Fitting a helical minibinder to a DUF3368 domain

The chemical problem at this site is that oily and charged groups lie side by side. The target, a DUF3368 domain-containing protein from Chloroflexota, presents leucines and isoleucines among polar amides, arginines and lysines. A binder has to cover the nonpolar surface while leaving the polar groups with partners, or with access to water. All the structures and binding effects I describe here were computed, and none was measured.

The target sequence: MSVVSNAGPLIALGTINQLHLLHVLYESVLIPPTVLIETTRRDNEIARQIKTSTWLQVRAPQDNAEVERLRFWLDAGESEALVLARELGATLLIDERRGRTIAETYNVPITGTVGILIAAKQNGNLETITPLLDEMMRTGVRLSQRLYNTARKIVGESQELG

The starting minibinder, of 69 residues: DDDSESDEEDEEIIQKLIPIAKGAMKAFEEMKDNGMSSRAATRLLIEALNFVFSVILRLDDDDDDDDDD

A model of the two together, with the target as the first chain:
Amino acid sequence: MSVVSNAGPLIALGTINQLHLLHVLYESVLIPPTVLIETTRRDNEIARQIKTSTWLQVRAPQDNAEVERLRFWLDAGESEALVLARELGATLLIDERRGRTIAETYNVPITGTVGILIAAKQNGNLETITPLLDEMMRTGVRLSQRLYNTARKIVGESQELG
Amino acid sequence: DDDSESDEEDEEIIQKLIPIAKGAMKAFEEMKDNGMSSRAATRLLIEALNFVFSVILRLDDDDDDDDDD
Repeated sequence: MSVVSNAGPLIALGTINQLHLLHVLYESVLIPPTVLIETTRRDNEIARQIKTSTWLQVRAPQDNAEVERLRFWLDAGESEALVLARELGATLLIDERRGRTIAETYNVPITGTVGILIAAKQNGNLETITPLLDEMMRTGVRLSQRLYNTARKIVGESQELG
Repeated sequence: DDDSESDEEDEEIIQKLIPIAKGAMKAFEEMKDNGMSSRAATRLLIEALNFVFSVILRLDDDDDDDDDD
């Protein structure tokens, strides 16, 4: 069971110190070279977490013509990740709206950061997701209010009526 | 009022999605109880959750035009 990650989810999980969940949930976690560059360009804590995650595999997609074609709609990291996921028959971890839409058109299975957190809780790796969602929003990770509220209802962490 | 009608439609959609997601979570536990590996069961759960969240995020796309990256 393999996943190819875009930059956004790596940054989001790194921000809440939960990057390791990818290794727990998936046998293989891959990122394209452009995603590695995008997430490690600055010398910060996220870059350090990624560089020390020896379980992250860096792999380039082979179909460069398709990567270039996708660059019309997607950035370089997204284009590489989508093509790589398709080539490997892997799930694409991506939160960005346009990338999700195009991956669905290509019949590439997708998931997002919130889905990872819910699965991790259900698997017993997390007790709750709400503090992590709160920290993501506090640090500027984009998370819609609908997704936030619905995720909490799904896992039974919404507030009780008083 | 006209503004509240769109929110009511979105809420009705979300209310239908929640039981689907909870059902997937229950199926996850049943699959593990029947001997499926945690990783295999987790993959199926993630796929089901993705369906639910893709619908929810499309509701946001229709209501929010500054959500690009």

The starting model placed two binder helices against the target, followed by an aspartate-rich tail. The first helix ran past target Lys153, Ile154 and Gln122. The second lay across target Leu25, Ile118 and Ala119 and continued toward Arg97, Arg100 and Arg146. Each trial made one substitution in the best design so far, which I call the incumbent, and was compared with it.

1. We began with p.Lys32Asp, in the binder's first helix, and predicted binding was reduced. The lysine had only grazed target Asn123, and the aspartate made no lasting contact, while binder Lys22 gained a hydrogen bond to the backbone of target Lys153. These small changes hardly explain the loss. Reversing a charge on an already acidic binder may have been costly, and aspartate is also a poorer helix former than lysine. The starting design remained the incumbent.

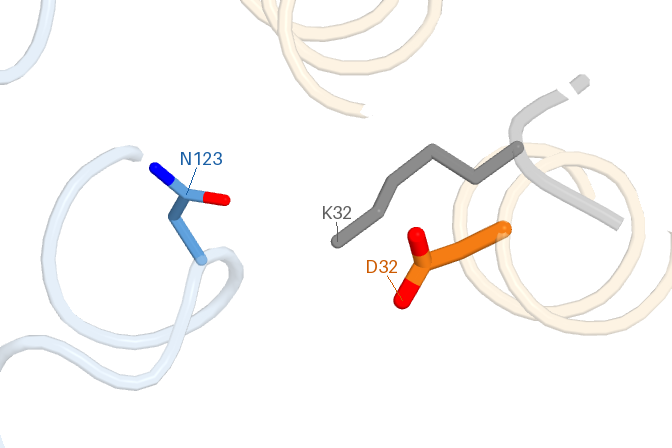
The p.Lys32Asp substitution beside target Asn123, with the old side chain in gray, the new one in orange and the target in blue. Throughout, dashed lines are the polar contacts of just the one model drawn; a bond that most other predictions lack is treated as absent in the text.

2. In the tail, p.Asp67Glu left predicted binding unchanged. Asp67 had rested against target Arg97 and formed a salt bridge with it, whereas the longer glutamate found no regular partner. The bridge from binder Arg58 to target Glu104 also disappeared. I infer that these ion pairs were worth little, as is common where water competes for both charges. The substitution was not kept.

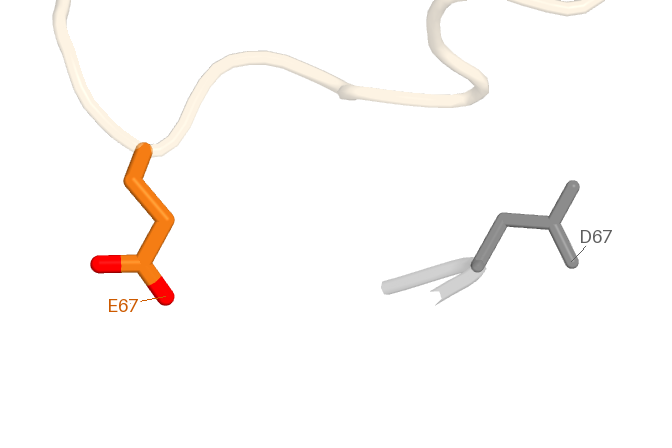
The p.Asp67Glu substitution, with the old binder laid onto the new pose and no target residue near enough to draw.

3. At the very end of the chain, p.Asp69Glu was neither favored nor disfavored by the calculation. The aspartate had no persistent contact with the target, and the glutamate made a backbone hydrogen bond to target Arg142. A chain end is usually mobile, so the cost of holding it still may have offset the new bond. The incumbent stayed.

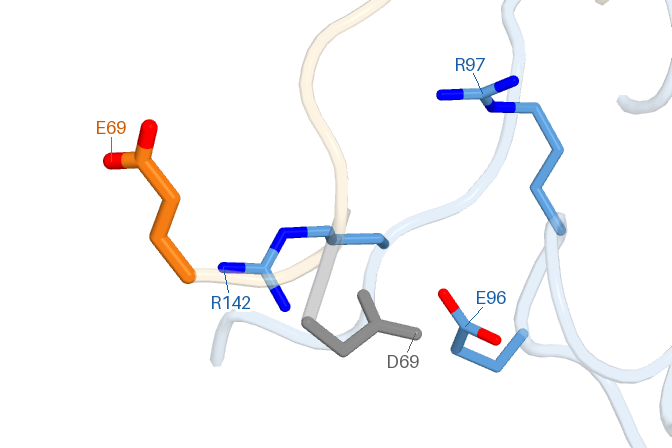
The p.Asp69Glu substitution with target Glu96, Arg97 and Arg142.

4. One residue earlier, p.Asp68Glu also left predicted affinity about where it was. Asp68 had made a backbone hydrogen bond to target Arg142, and Glu68 kept no stable contact. So a bond to this arginine had been gained in one trial and lost in the next without consequence, which suggests that the tip of the tail did little to anchor the binder. Asp68 was retained.

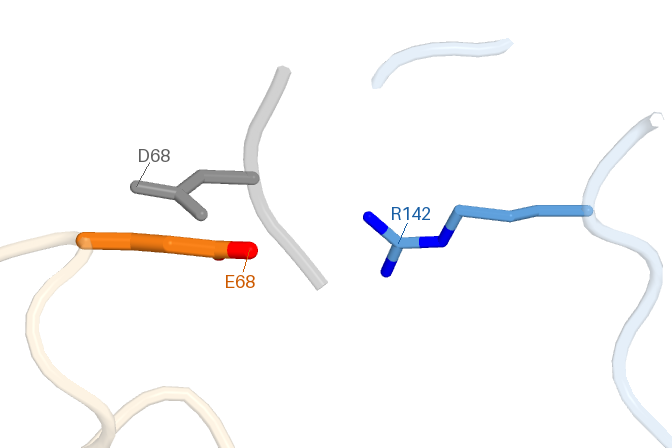
The p.Asp68Glu substitution near target Arg142, with the old binder superimposed on the new pose.

5. With p.Asp61Glu, late in the second helix, predicted binding was again unchanged. The aspartate had lain against target Arg97 in a salt bridge, and the glutamate let go of it. Elsewhere, binder Glu11 lost its bridge to target Lys153, and binder Phe53 picked up contact with target Ala151. The added packing may have compensated, or these ion pairs may simply have been weak. This change was not carried forward.

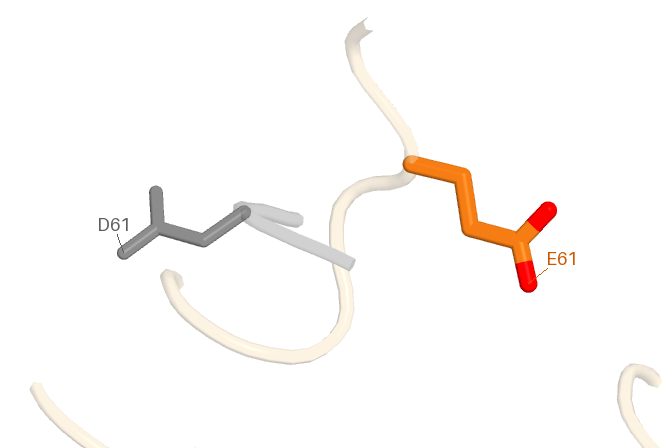
The p.Asp61Glu substitution, with the old binder overlaid on the new pose and no target residue within drawing distance.

6. Near the other end of that helix, p.Arg43Tyr made no appreciable difference to predicted affinity. Both side chains leaned on target Met1. Arginine's methylene groups and tyrosine's ring can each offer a methionine some nonpolar surface, so the contact apparently did not depend on the positive charge. Arg43 stayed in place.

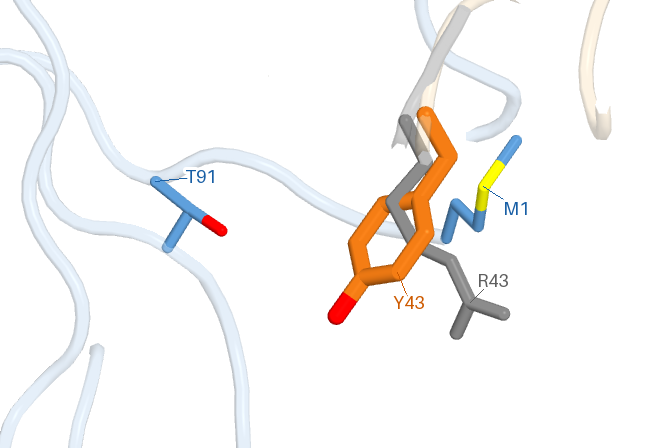
The p.Arg43Tyr substitution with target Met1 and Thr91.

7. Next came p.Asp60Trp, in the second helix, and predicted affinity fell sharply. Asp60 had hydrogen-bonded to target Ser144 and sat against Arg146 in a salt bridge. Tryptophan gave up both polar interactions and spread over target Arg146, Leu147 and Thr150. Contacts shifted well beyond this spot: binder Asp10, Phe28 and Thr42 lost packing against target Arg146, Asn123 and Leu25, respectively, while binder Thr42, Ile46 and Leu49 found new partners. The bulky indole may have disturbed how the helices were seated. The starting design was still the incumbent.

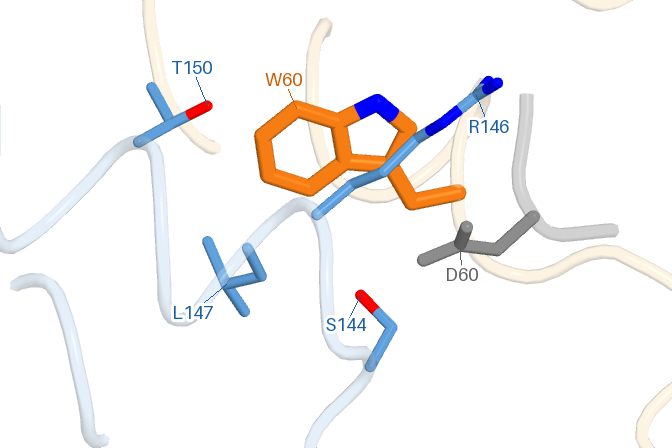
The p.Asp60Trp substitution among target Ser144, Arg146, Leu147 and Thr150.

8. Back in the first helix, p.Met25Glu improved predicted binding. The methionine had touched target Gln122, Ile154 and Val155, with a backbone hydrogen bond to Gln122. The glutamate kept only the packing against Gln122, and the whole pose shifted. Binder Ala21 and Lys22 left target Ile154, and binder Ile14 left target Arg146. In exchange, binder Leu45 reached target Asn123, and binder Ile46 reached target Met1 and Leu25. The glutamate's own contacts do not explain the gain, which may have come from a better seating of the second helix. This design became the incumbent.

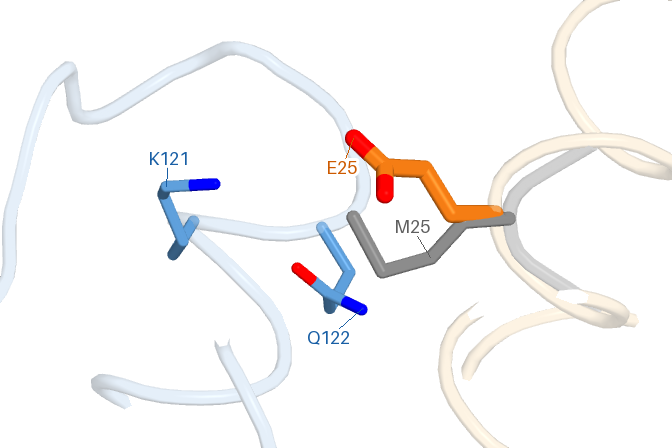
The p.Met25Glu substitution beside target Lys121 and Gln122, with the old binder laid onto the new pose.

9. On that new background, p.Leu17Glu, also in the first helix, was strongly disfavored by the calculation. Leu17 had nestled against target Ile154, and the glutamate made no lasting contact. Binder Ile56 lost Ile154 as well, and binder Phe53 traded target Gly112 and Val114 for Ile118. New contacts from binder Leu57 and Leu59 did not make up the difference. The likely reason is that a carboxylate, which needs water or a polar partner, could not replace leucine against a hydrocarbon side chain. Leu17 was kept.

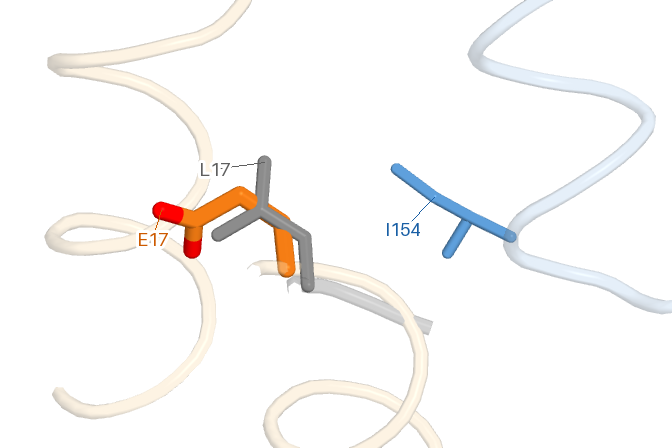
The p.Leu17Glu substitution next to target Ile154.

10. In the middle of the second helix, p.Leu49Trp gave a design expected to be a weaker binder. Leucine had fitted against target Ile118, Ala119 and Gln122. Tryptophan kept the last two but exchanged Ile118 for the polar Asn123. Binder Leu45 lost its contact with target Gln122, although binder Asn50 gained a hydrogen bond to target Tyr26. I read this as a ring too large for the space, pushed toward more polar surroundings. The incumbent held.

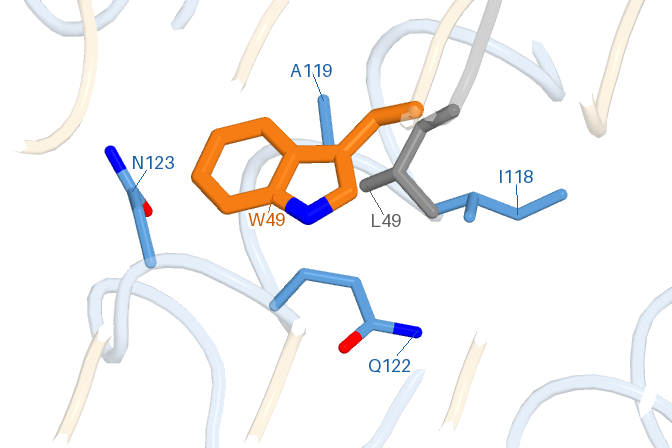
The p.Leu49Trp substitution with target Ile118, Ala119, Gln122 and Asn123.

11. Trimming the first helix with p.Phe28Ala left predicted binding essentially unchanged. The phenyl ring had lain against target Asn123, which alanine did not reach, and binder Thr42 now hydrogen-bonded to that asparagine. Either the ring contributed little against a polar amide, or the new bond compensated for it. With no clear gain, Phe28 stayed.

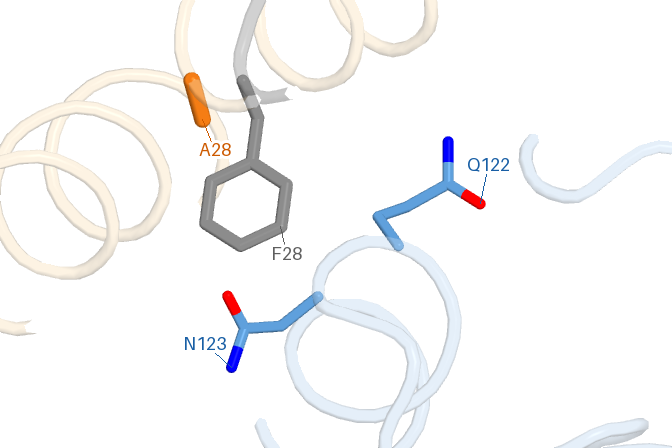
The p.Phe28Ala substitution near target Gln122 and Asn123.

12. At the far end of the second helix, p.Asp63Ser was neutral in the calculation. In the incumbent, Asp63 formed a salt bridge with target Arg146. Serine replaced it with a hydrogen bond to the same residue, and binder Leu57 gained contact with target Leu147. A neutral polar partner therefore seemed about as acceptable to this arginine as a charged one. The substitution was not adopted.

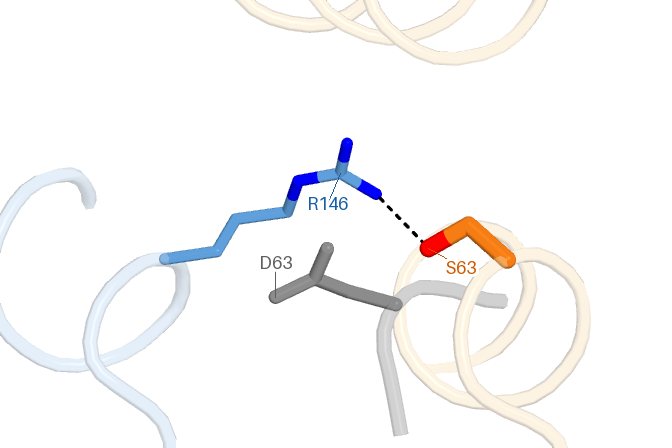
The p.Asp63Ser substitution beside target Arg146.

13. With p.Leu45Glu, in the second helix, predicted affinity dropped a long way. The leucine had rested on target Gln122 and Asn123. Glutamate still touched Asn123 and even hydrogen-bonded to it, but lost Gln122. Binder Phe28 also came away from target Asn123, and binder Leu49 from target Ile118. Notice that polar neighbors did not make this a good place for a charge. The new bond probably could not repay the cost of stripping water from a carboxylate and loosening the nearby packing. Leu45 was retained.

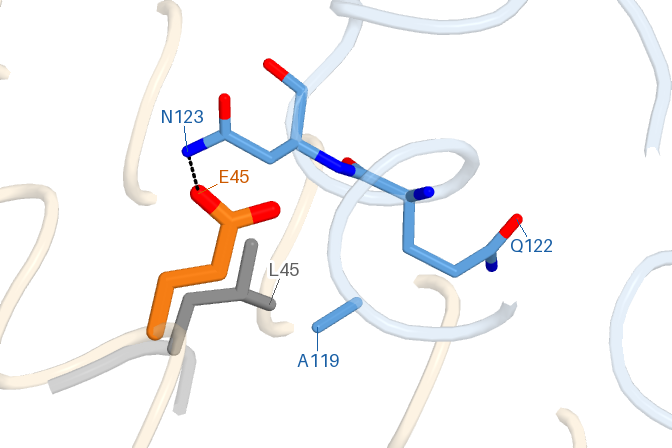
The p.Leu45Glu substitution with target Ala119, Gln122 and Asn123.

14. Returning to binder position 60, p.Asp60Ser left predicted affinity level. In this incumbent, the aspartate's contact was a hydrogen bond to target Ser144, without the earlier bridge to Arg146. Serine lost that bond and sat against Arg146. Binder Ile14, Ala21 and Leu57 gained packing against target Arg146, Ile154 and Leu147, respectively, while binder Ile56 lost Ile154. The hydrogen bond thus appeared replaceable, and the incumbent did not change.

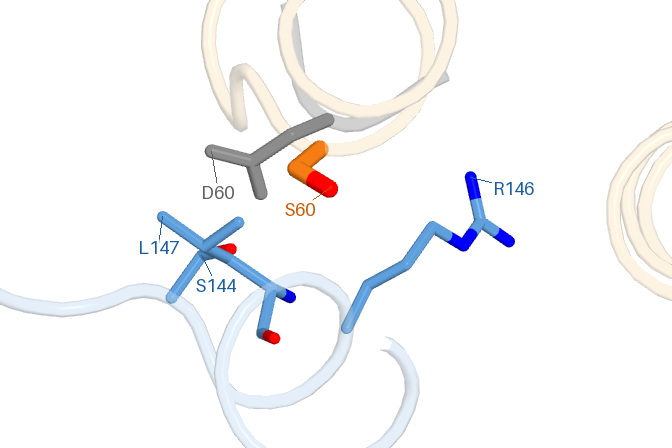
The p.Asp60Ser substitution with target Ser144, Arg146 and Leu147.

15. Early in the second helix, p.Thr42Val reduced predicted binding. The two side chains are nearly the same shape and both touched target Leu25, so the contacts do not account for the result. Valine does lack the hydroxyl, and threonine had hydrogen-bonded to target Asn123 in some other variants, though not in the incumbent. That makes a role for the hydroxyl plausible but unproven. Thr42 stayed.

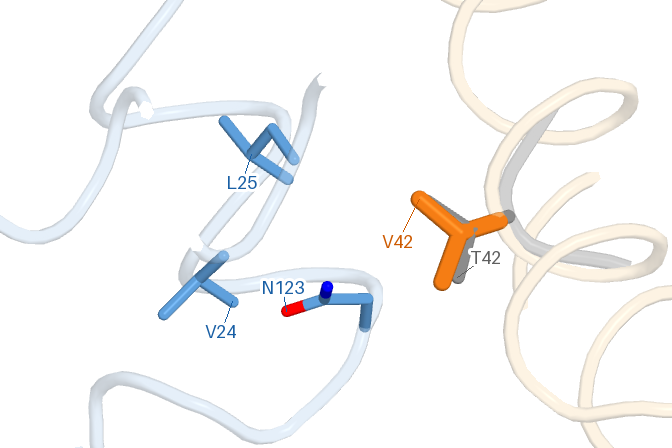
The p.Thr42Val substitution among target Val24, Leu25 and Asn123.

16. With p.Asp60Tyr, the design was expected to bind about as well as the incumbent. Tyrosine gave up the bond to target Ser144, lay across target Arg146, Leu147 and Thr150, and hydrogen-bonded to Thr150. Tryptophan had covered the same residues with a heavy predicted loss, so an aromatic ring as such was probably not the trouble. Tyrosine's smaller ring and its hydroxyl may have suited the spot better, but tryptophan was tried in the earlier pose, where Asp60 also had a salt bridge to lose. Asp60 was kept.

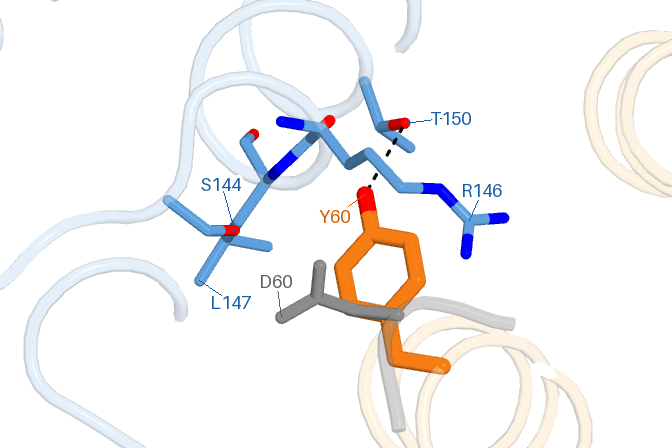
The p.Asp60Tyr substitution with target Ser144, Arg146, Leu147 and Thr150.

17. One helical turn earlier, p.Leu57Phe raised predicted affinity. Leucine had reached only target Arg100. Phenylalanine kept that contact and extended to target Ile110, Thr111, Gly112 and Leu147. Binder Phe53 moved from target Gly112 and Val114 to Ile118, which binder Leu49 released. Binder Asp60 also gained contact with target Leu147, and binder Thr42 hydrogen-bonded to target Asn123. The flat ring seems to have filled a hollow that leucine left partly empty, where glycine's lack of a side chain would allow a close approach. This design became the incumbent.

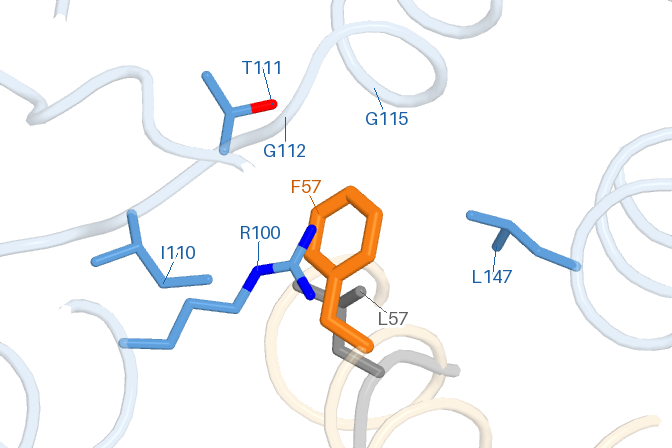
The p.Leu57Phe substitution surrounded by target Arg100, Ile110, Thr111, Gly112, Gly115 and Leu147.

The best design overall therefore carried p.Met25Glu and p.Leu57Phe, and its predicted binding was greatly improved over the start.

The final sequence: DDDSESDEEDEEIIQKLIPIAKGAEKAFEEMKDNGMSSRAATRLLIEALNFVFSVIFRLDDDDDDDDDD

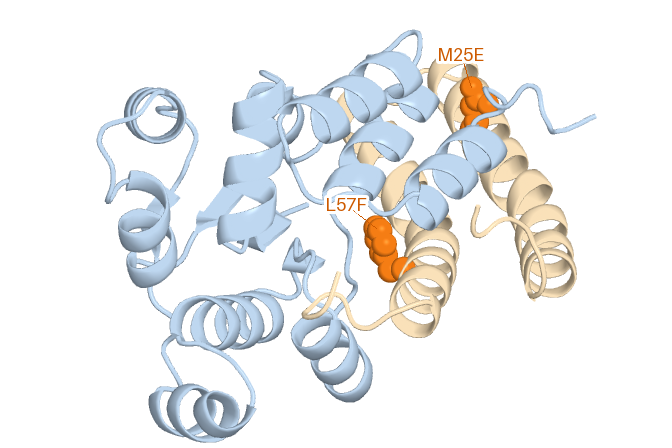
The whole final complex, with the target in pale blue, the binder in pale orange and the side chains that differ from the start as orange spheres.

So what does this target want from a binder? The predictions favored a well-fitted, largely nonpolar face. That meant phenylalanine at binder position 57, between target Arg100, Gly112 and Leu147, and leucines at binder positions 17, against target Ile154, and 45 and 49, around target Ala119, Gln122 and Asn123. Binder Ile46, Phe53 and Ile56 completed that face in the model, although they were never varied. Around it, the calculation preferred glutamate to methionine at binder position 25, threonine to valine at 42, and lysine to aspartate at 32, for reasons that were less clear.

The predictions were indifferent to the substitutions tried at binder positions 28, 43, 61 and 63 and in the tail, even when salt bridges were lost, and position 60 accepted aspartate, serine or tyrosine. What they disfavored most was a carboxylate at 17 or 45 and, in the starting pose, tryptophan at 60, with a smaller penalty for tryptophan at 49. They favored keeping charge off the nonpolar face and adding bulk only where the target had room for it.